The target is cytochrome B5 from Corynebacterium.

Target sequence: MPPNPNVGDATKLERTFTQEELSIIEDRTFTMEEVAEHNGADGKDAYVVVNDVVYDVSNIPSWVRGMHHGVKAGTDATDQFVNSTHDSKTLEKLTVVGGVEP

Starting nanobody, numbered sequentially along the chain rather than by an antibody scheme: EVQLVESGGGLVQPGGSLRLSCAASGFTSNRYTTAWFRQAPGKEREGVSGIRSSSGSTYYADSVKGRFTISSDNAKNTVYLQMNSLRPEDTAVYYCARTRAVAIKTLDESQYRYWGKGTLVTVSS

Structure prediction before any mutation:
């Protein structure tokens, strides 16, 4: 079977954000320590980072107990997204909750 | 407050060079994208070049590749556009723009939150 063209394509990390999403990214920032608190455990929200944007994945059914295809909530999943079959449209369906700060 | 100030514009002969500066102040994040856009009289504004602070990645419109170089000096909080081999069609007001969202399409002006007032570049004999 031919390989899926999305796998390994880093250009899919770039997307267009709505003006509301851009404002959220500017106004709310997370350290990676803060992101890690949202790990889906013990009733906590589940957050994931892709390309320095923080997404809330709490209500996505495939994120059972903070896990999705071996990716843990509370972590930076950029490399896993690049190596997945998903494209940028998958990111566009997620709820943006902020940006990442050092 | 947050501010972007362009400088370095002026009148130059074809084949000449200019260096534009974009001085940034009031930004608290070190994760941003900065880009130059330009608008010639009677034309739509277009993306010229961009740079992402997180990766150092640079982007150029096809019309300026090989002639323009974007760079940054983080100690001075300033982004530069070195413009070489200038042509009359490079005549425009050049705007600096910045946004915190580093995951954007770099030369898409709709994605930029902050804008300078522009600096005029005229390339004429």
């Amino acid at each position: 079977m031919p390989p899926n063209p999305n796998v390994g394509d880093a250009t899919k990390l770039e997307r267009t954000f709505t003006q509301e999403e851009l404002s959220i990214i500017e106004d709310r920032t997370f350290t990676m320590e803060e992101v890690a608190e949202h790990n889906g455990a013990d009733g906590k929200d589940a957050y994931v980072v892709v390309n320095d944007v923080v997404y809330d994945v709490s209500n996505i059914p495939s994120w059972v107990r903070g896990m999705h295809h071996g990716v843990k909530a509370g972590t930076d999943a950029t490399d896993q997204f690049v190596n997945s079959t998903h494209d940028s449209k998958t990111l566009e369906k997620l709820t943006v909750v902020g940006g990442v700060e050092p | 407050e947050v501010q972007l100030v362009e400088s370095g514009g002026g009148l130059v002969q074809p084949g000449g060079s200019l260096r534009l500066s974009c001085a940034a102040s009031g930004f608290t994040s070190n994760r941003y994208t900065t880009a130059w856009f330009r608008q010639a009289p009677g034309k739509e504004r277009e993306g010229v070049s961009g740079i992402r602070s997180s990766s150092g990645s640079t982007y150029y419109a096809d019309s300026v590749k090989g002639r323009f170089t974007i760079s940054s000096d983080n100690a001075k909080n300033t982004v530069y556009l070195q413009m070489n081999s200038l042509r009359p069609e490079d005549t425009a007001v050049y705007y600096c723009a910045r946004t915190r969202a580093v995951a954007i399409k770099t030369l898409d002006e709709s994605q930029y939150r902050y804008w300078g007032k522009g600096t005029l570049v005229t390339v004429s004999s």

The structures here are predictions, and every statement about binding is drawn from them rather than from measurement.

## Candidate 1: Arg113Leu

Arg113, in the binder's CDR3 loop, lies against Glu26 in a helix of the target. Replacing it with leucine leaves predicted binding essentially unchanged, so the starting design stays. Leu113 still touches Glu26 and also reaches the target's Leu22. A positive charge seems dispensable here, although the added hydrophobic contact brings no evident benefit.

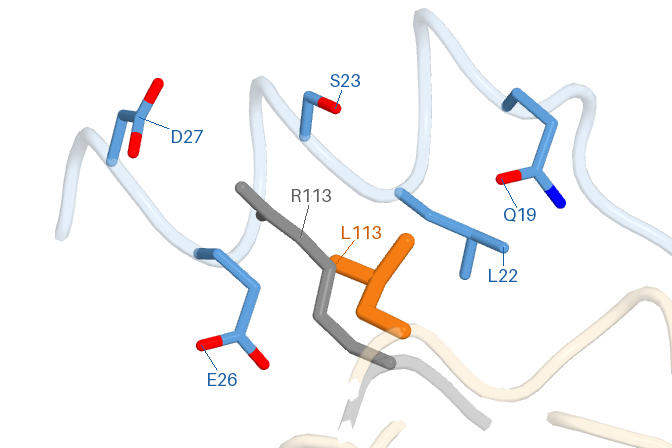
Arg113Leu near target Leu22, Ser23 and Glu26, with the old side chain in gray, the new one in orange and target residues in blue. Each close-up shows one of several predicted models, with close polar atoms joined by dashes; the text counts only contacts that most of the models share.

## Candidate 2: Ala101Val

Ala101, also in CDR3, touches only the target's Ile25. With valine in its place, the modelled interaction gets much stronger, and this becomes the best design so far.

Val101 contacts target Phe17, Leu22, Ile25 and Glu26. Its two additional methyl groups probably fill a largely hydrophobic space that alanine leaves open. The binder also gains a hydrogen bond from Thr99 to target Glu26 and a salt bridge from Arg113 to target Asp27, suggesting that the surrounding loop sits better too.

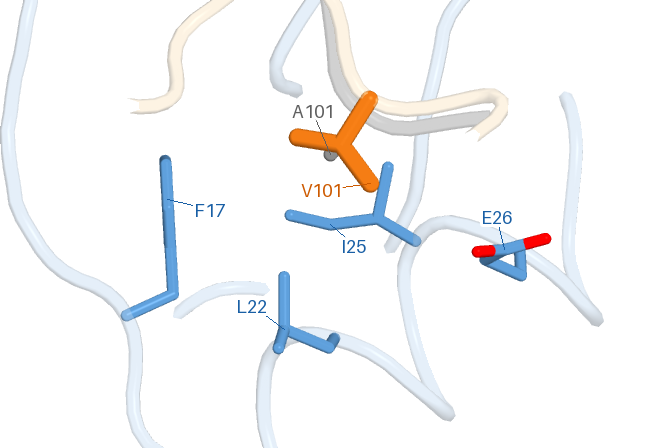
Ala101Val with target Phe17, Leu22, Ile25 and Glu26.

## Candidate 3: Gln111His

In the best design so far, CDR3 residue Gln111 rests against target Thr16 and Phe17 and forms a hydrogen bond to the Phe17 backbone. Histidine is expected to reduce affinity sharply and is not kept.

His111 preserves the hydrogen bond and the Thr16 contact, but leans on Leu22 instead of Phe17. The rigid ring may fit less well than glutamine's flexible amide, though so modest a change in contacts hardly explains the size of the loss.

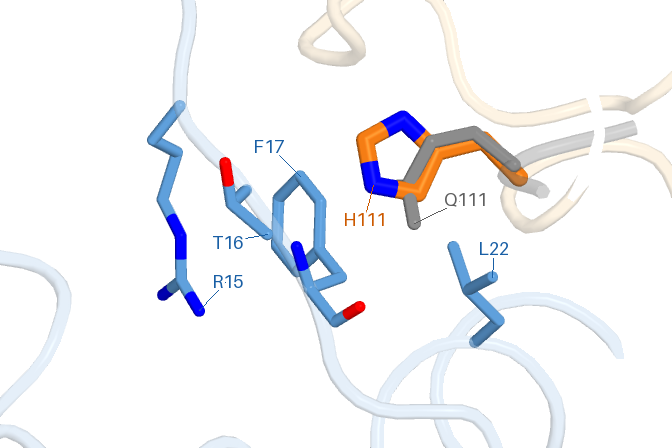
Gln111His with target Thr16, Phe17 and Leu22.

## Candidate 4: Thr99Tyr

Thr99 of CDR3 forms a hydrogen bond with the target's Glu26. When it becomes tyrosine, predicted binding is greatly reduced, and threonine stays.

Tyr99 makes contacts of its own, touching target Leu22 and Glu26 and bonding to the Leu22 backbone. However, the binder's Arg100 loses its packing against Glu26, and Val101 parts from Phe17 and Leu22. The bulky ring probably gains its place by displacing more useful neighbors.

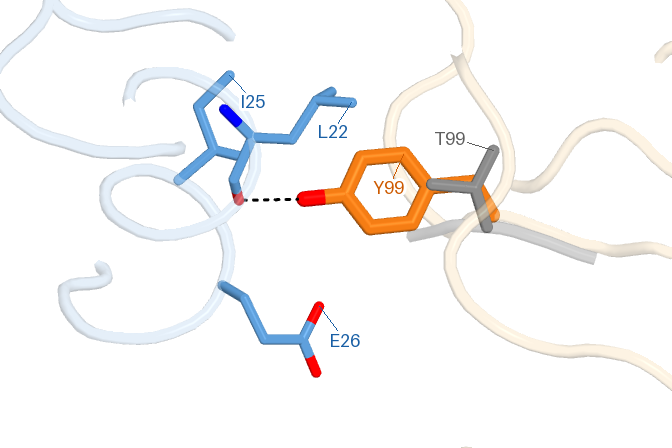
Thr99Tyr with target Leu22, Ile25 and Glu26.

## Candidate 5: Arg52Trp

Arg52, in CDR2, lies against the target's Glu14 and forms a salt bridge with it. The modelled interaction gets much weaker with tryptophan, and the mutation is dropped.

Trp52 meets target Ala10 and Leu13 instead. In CDR3, Thr99 and Val101 lose contacts with target Glu26, and Lys105 loses one with target Arg15. A large neutral ring cannot replace the charge pair, and it appears to shift the binder as well.

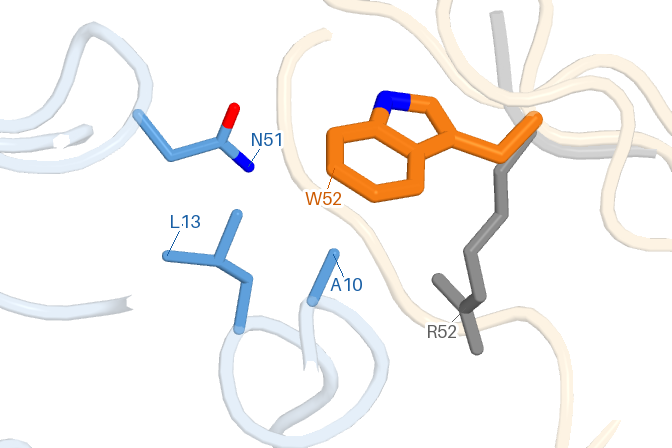
Arg52Trp with target Ala10, Leu13 and Asn51, the old binder laid onto the new pose.

## Candidate 6: Arg100Lys

CDR3 residue Arg100 both touches the target's Glu26 and makes a salt bridge to it. Lysine leaves predicted binding about the same and is not adopted. Lys100 remains against Glu26 without forming the bridge, which suggests that this particular charge pair contributes little.

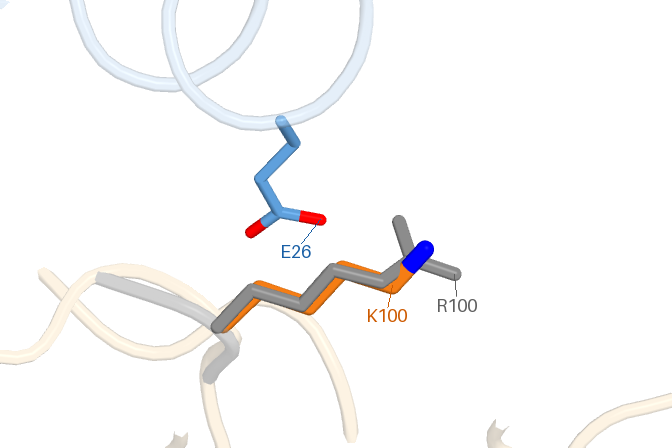
Arg100Lys beside target Glu26.

## Candidate 7: Arg31Pro

Arg31, in CDR1, forms a salt bridge with target Asp52 and touches Pro102, the target's last residue. Proline is expected to reduce affinity severely, so arginine remains.

No reliable binding pose emerges for this candidate, leaving no new contacts to interpret. Proline removes the charge and restricts the backbone, and either change could unsettle CDR1.

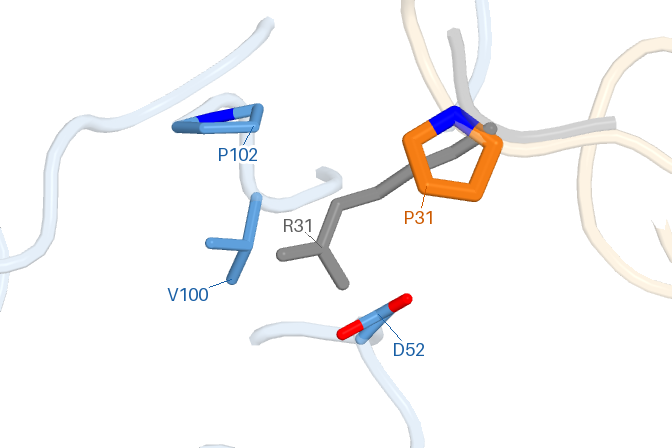
Arg31Pro with target Asp52, Val100 and Pro102, the variant laid onto the earlier design's pose.

## Candidate 8: Arg52Ser

This mutation puts a small polar residue in place of the CDR2 arginine that pairs with target Glu14. Predicted binding is reduced, though less than with tryptophan, and serine is set aside.

Ser52 makes no consistent contact with the target, and the binder's Val101 loses touch with Glu26. Since both a small and a large neutral residue do worse, the position probably needs a positive charge that can reach Glu14.

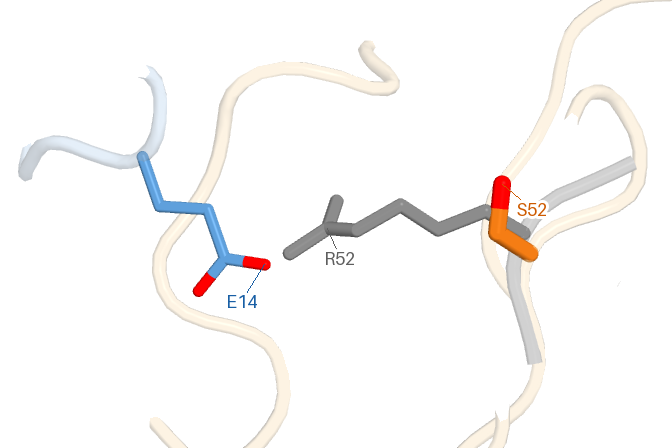
Arg52Ser beside target Glu14.

## Candidate 9: Ala103Thr

Ala103 of CDR3 nestles against target Phe17 and Asn51, while its backbone forms a hydrogen bond with the backbone of target Arg15. With threonine, the modelled interaction gets far weaker, and alanine is retained.

The prediction settles on no dependable arrangement of the complex. Backbone pairing holds the two chains close together, so there may be no room for a branched side chain. Similar added bulk can thus help at position 101 and hurt two residues away.

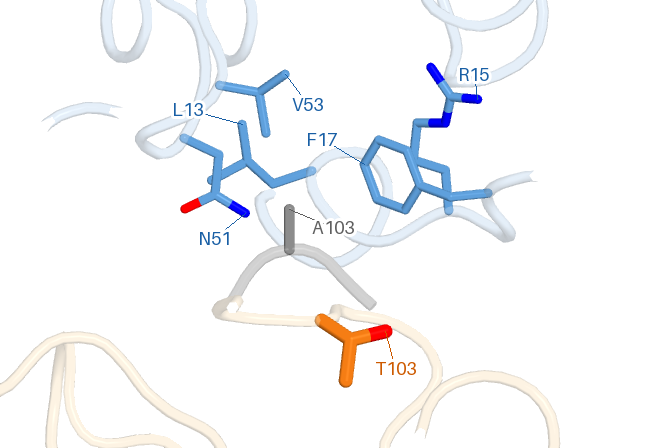
Ala103Thr with target Arg15, Phe17 and Asn51, the variant laid onto the earlier design's pose.

## Candidate 10: Arg100Pro

Here proline replaces the CDR3 arginine that lies against target Glu26 and bridges to it. Predicted binding is improved, and the mutation joins Ala101Val in the best design so far.

Pro100 touches Glu26 without a salt bridge, and several other contacts rearrange. The binder's Asn30 now meets target Pro102, while Arg113 shifts its packing from Glu26 to Leu22 and Ser23. Thr99 and Val101 lose their contacts with Glu26. These exchanges do not clearly explain the gain, but proline may hold CDR3 in a favorable shape, which lysine would not do.

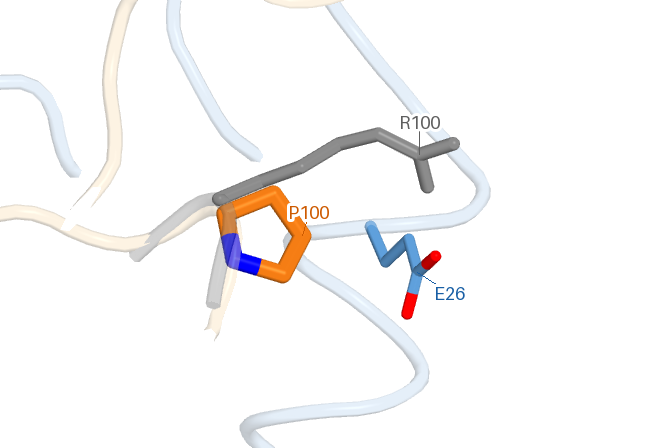
Arg100Pro beside target Glu26.

## Candidate 11: Arg31Phe

In the updated design, Arg31 of CDR1 lies against target Asp52 and keeps its salt bridge there. The change to phenylalanine is expected to reduce affinity and is not carried forward.

Phe31 touches target Asp52 and Pro102 but offers the aspartate no counter-charge. In CDR3, Lys105 also loses both its packing and its backbone hydrogen bond with target Arg15. Together with the proline result, this suggests that the bridge to Asp52 helps position the binder.

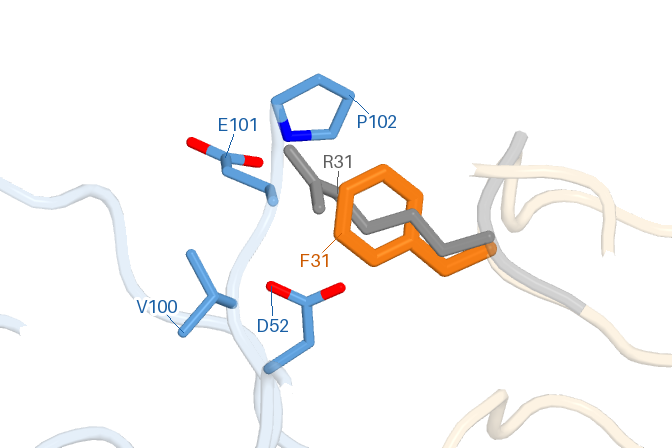
Arg31Phe with target Asp52, Glu101 and Pro102.

## Candidate 12: Arg52Lys

Arg52 still touches and pairs with target Glu14, and this mutation exchanges it for another positive residue. The modelled interaction gets stronger, so lysine joins Val101 and Pro100 in the best design so far.

Lys52 preserves both the contact and the salt bridge. The binder's Thr106 now forms hydrogen bonds to Glu14 through its backbone and side chain, and Arg31 touches target Pro102. Lysine's smaller tip may leave room for Thr106 while supplying the charge that serine and tryptophan lack.

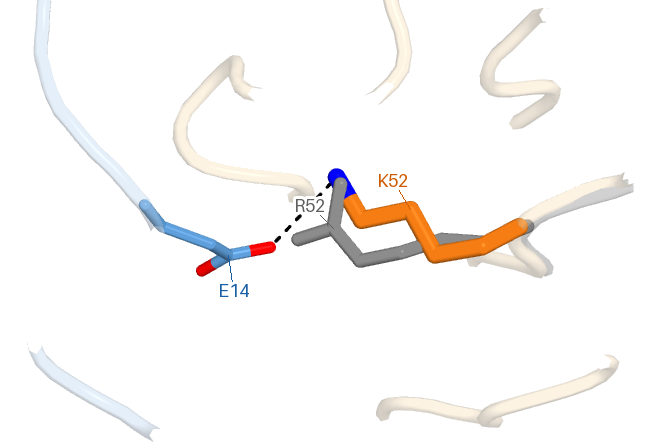
Arg52Lys beside target Glu14.

## Candidate 13: Arg113Lys

By now, CDR3 residue Arg113 rests on target Leu22 and Ser23 and makes a salt bridge with Glu26. Predicted binding is effectively unchanged by lysine, so arginine stays.

Lys113 keeps the bridge but gives up the other two contacts, and the binder's Tyr114 no longer lies closely against Glu26. As with the earlier leucine, the details at position 113 seem to matter little.

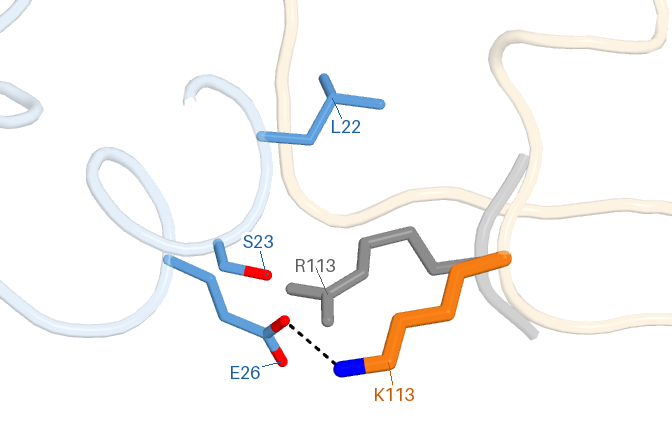
Arg113Lys with target Leu22, Ser23 and Glu26.

## Candidate 14: Ile104Leu

Ile104 of CDR3 sits against the target's Phe17. With its isomer leucine, the modelled interaction is about as strong as before, and isoleucine is kept. Leu104 touches the same ring, and the binder's Val101 regains contact with it. Either branching pattern apparently supplies enough hydrophobic surface.

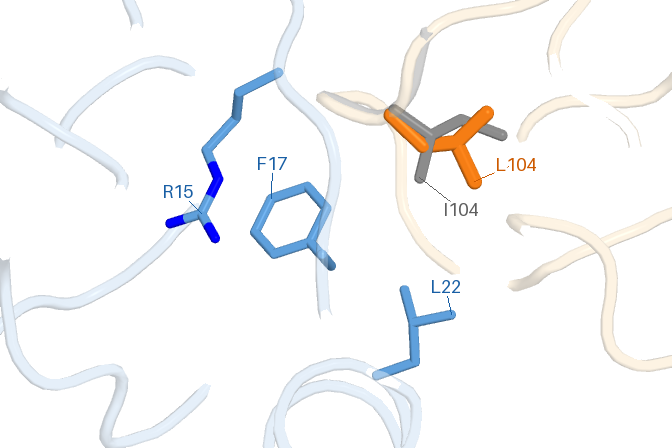
Ile104Leu with target Arg15, Phe17 and Leu22.

## Candidate 15: Gln111Trp

Gln111 continues to touch target Thr16 and Phe17 and to bond with the Phe17 backbone. Introducing tryptophan greatly reduces predicted binding, and the best design so far stands.

The candidate cannot be placed on the target with confidence. Tryptophan can donate a hydrogen bond, but its double ring is probably too large for a site where even histidine does poorly.

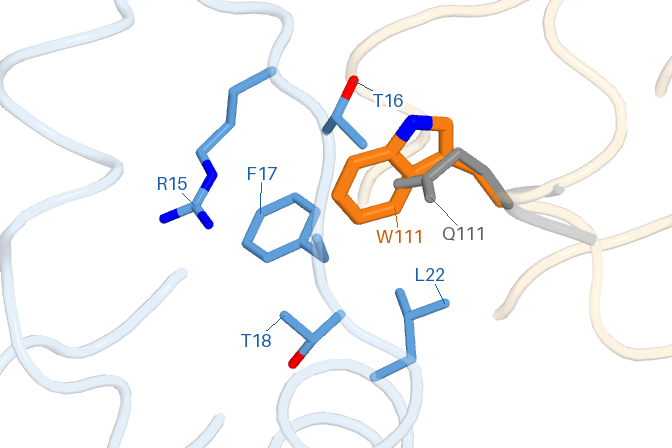
Gln111Trp with target Thr16, Phe17 and Leu22, the variant laid onto the earlier design's pose.

## Candidate 16: Gln111Arg

Arginine now replaces the same glutamine, at its contact with target Thr16 and Phe17. This mutation is expected to reduce affinity markedly and is left out.

Again, no trustworthy pose is found. Arginine is flexible and rich in hydrogen bond donors, but it is longer than glutamine and charged. All three substitutions suggest that the site depends on the size and geometry of a neutral amide.

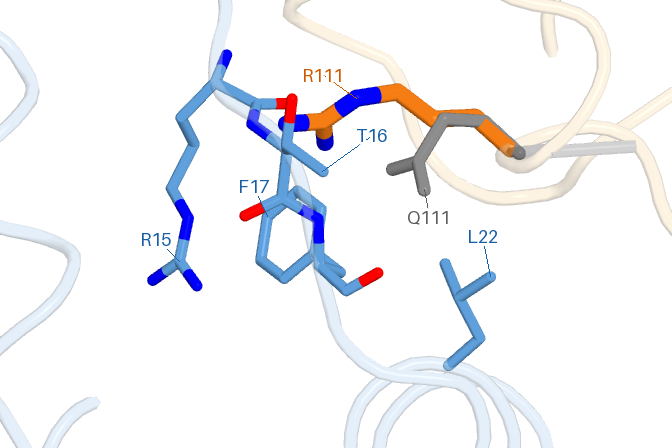
Gln111Arg with target Arg15, Thr16 and Phe17, the variant laid onto the earlier design's pose.

## What the predictions favor

The best design overall is candidate 12, which carries Arg52Lys/Arg100Pro/Ala101Val. Its interface is modelled with confidence, and its predicted binding is greatly improved over the start.

Final sequence: EVQLVESGGGLVQPGGSLRLSCAASGFTSNRYTTAWFRQAPGKEREGVSGIKSSSGSTYYADSVKGRFTISSDNAKNTVYLQMNSLRPEDTAVYYCARTPVVAIKTLDESQYRYWGKGTLVTVSS

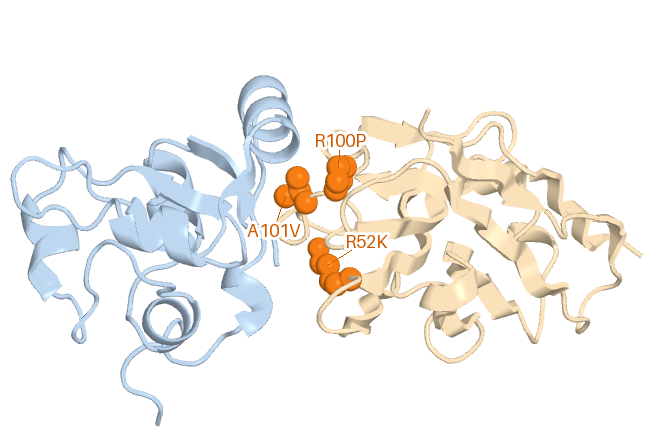
The final complex, with the target in pale blue, the binder in pale orange and the side chains that differ from the start as orange spheres.

The predictions favor closely fitted CDR3 residues at the target's hydrophobic patch of Phe17, Leu22 and Ile25. On the binder, this means valine at 101, a small alanine at 103, and isoleucine or leucine at 104. Proline at 100 is preferred, possibly for loop shape. The target's backbone provides further hydrogen bonds, at Arg15 to binder residues 103 and 105, and at Phe17 to glutamine at 111.

Two acidic target residues call for positive partners: Glu14 for binder position 52, where lysine does best, and Asp52 for arginine at binder position 31. Target Glu26 appears less demanding, since position 100 needs no charge and position 113 tolerates the leucine and lysine tried there.

The changes to avoid are neutral replacements at binder positions 31 and 52, added bulk at 99 or 103, and rings or a longer charged side chain at 111.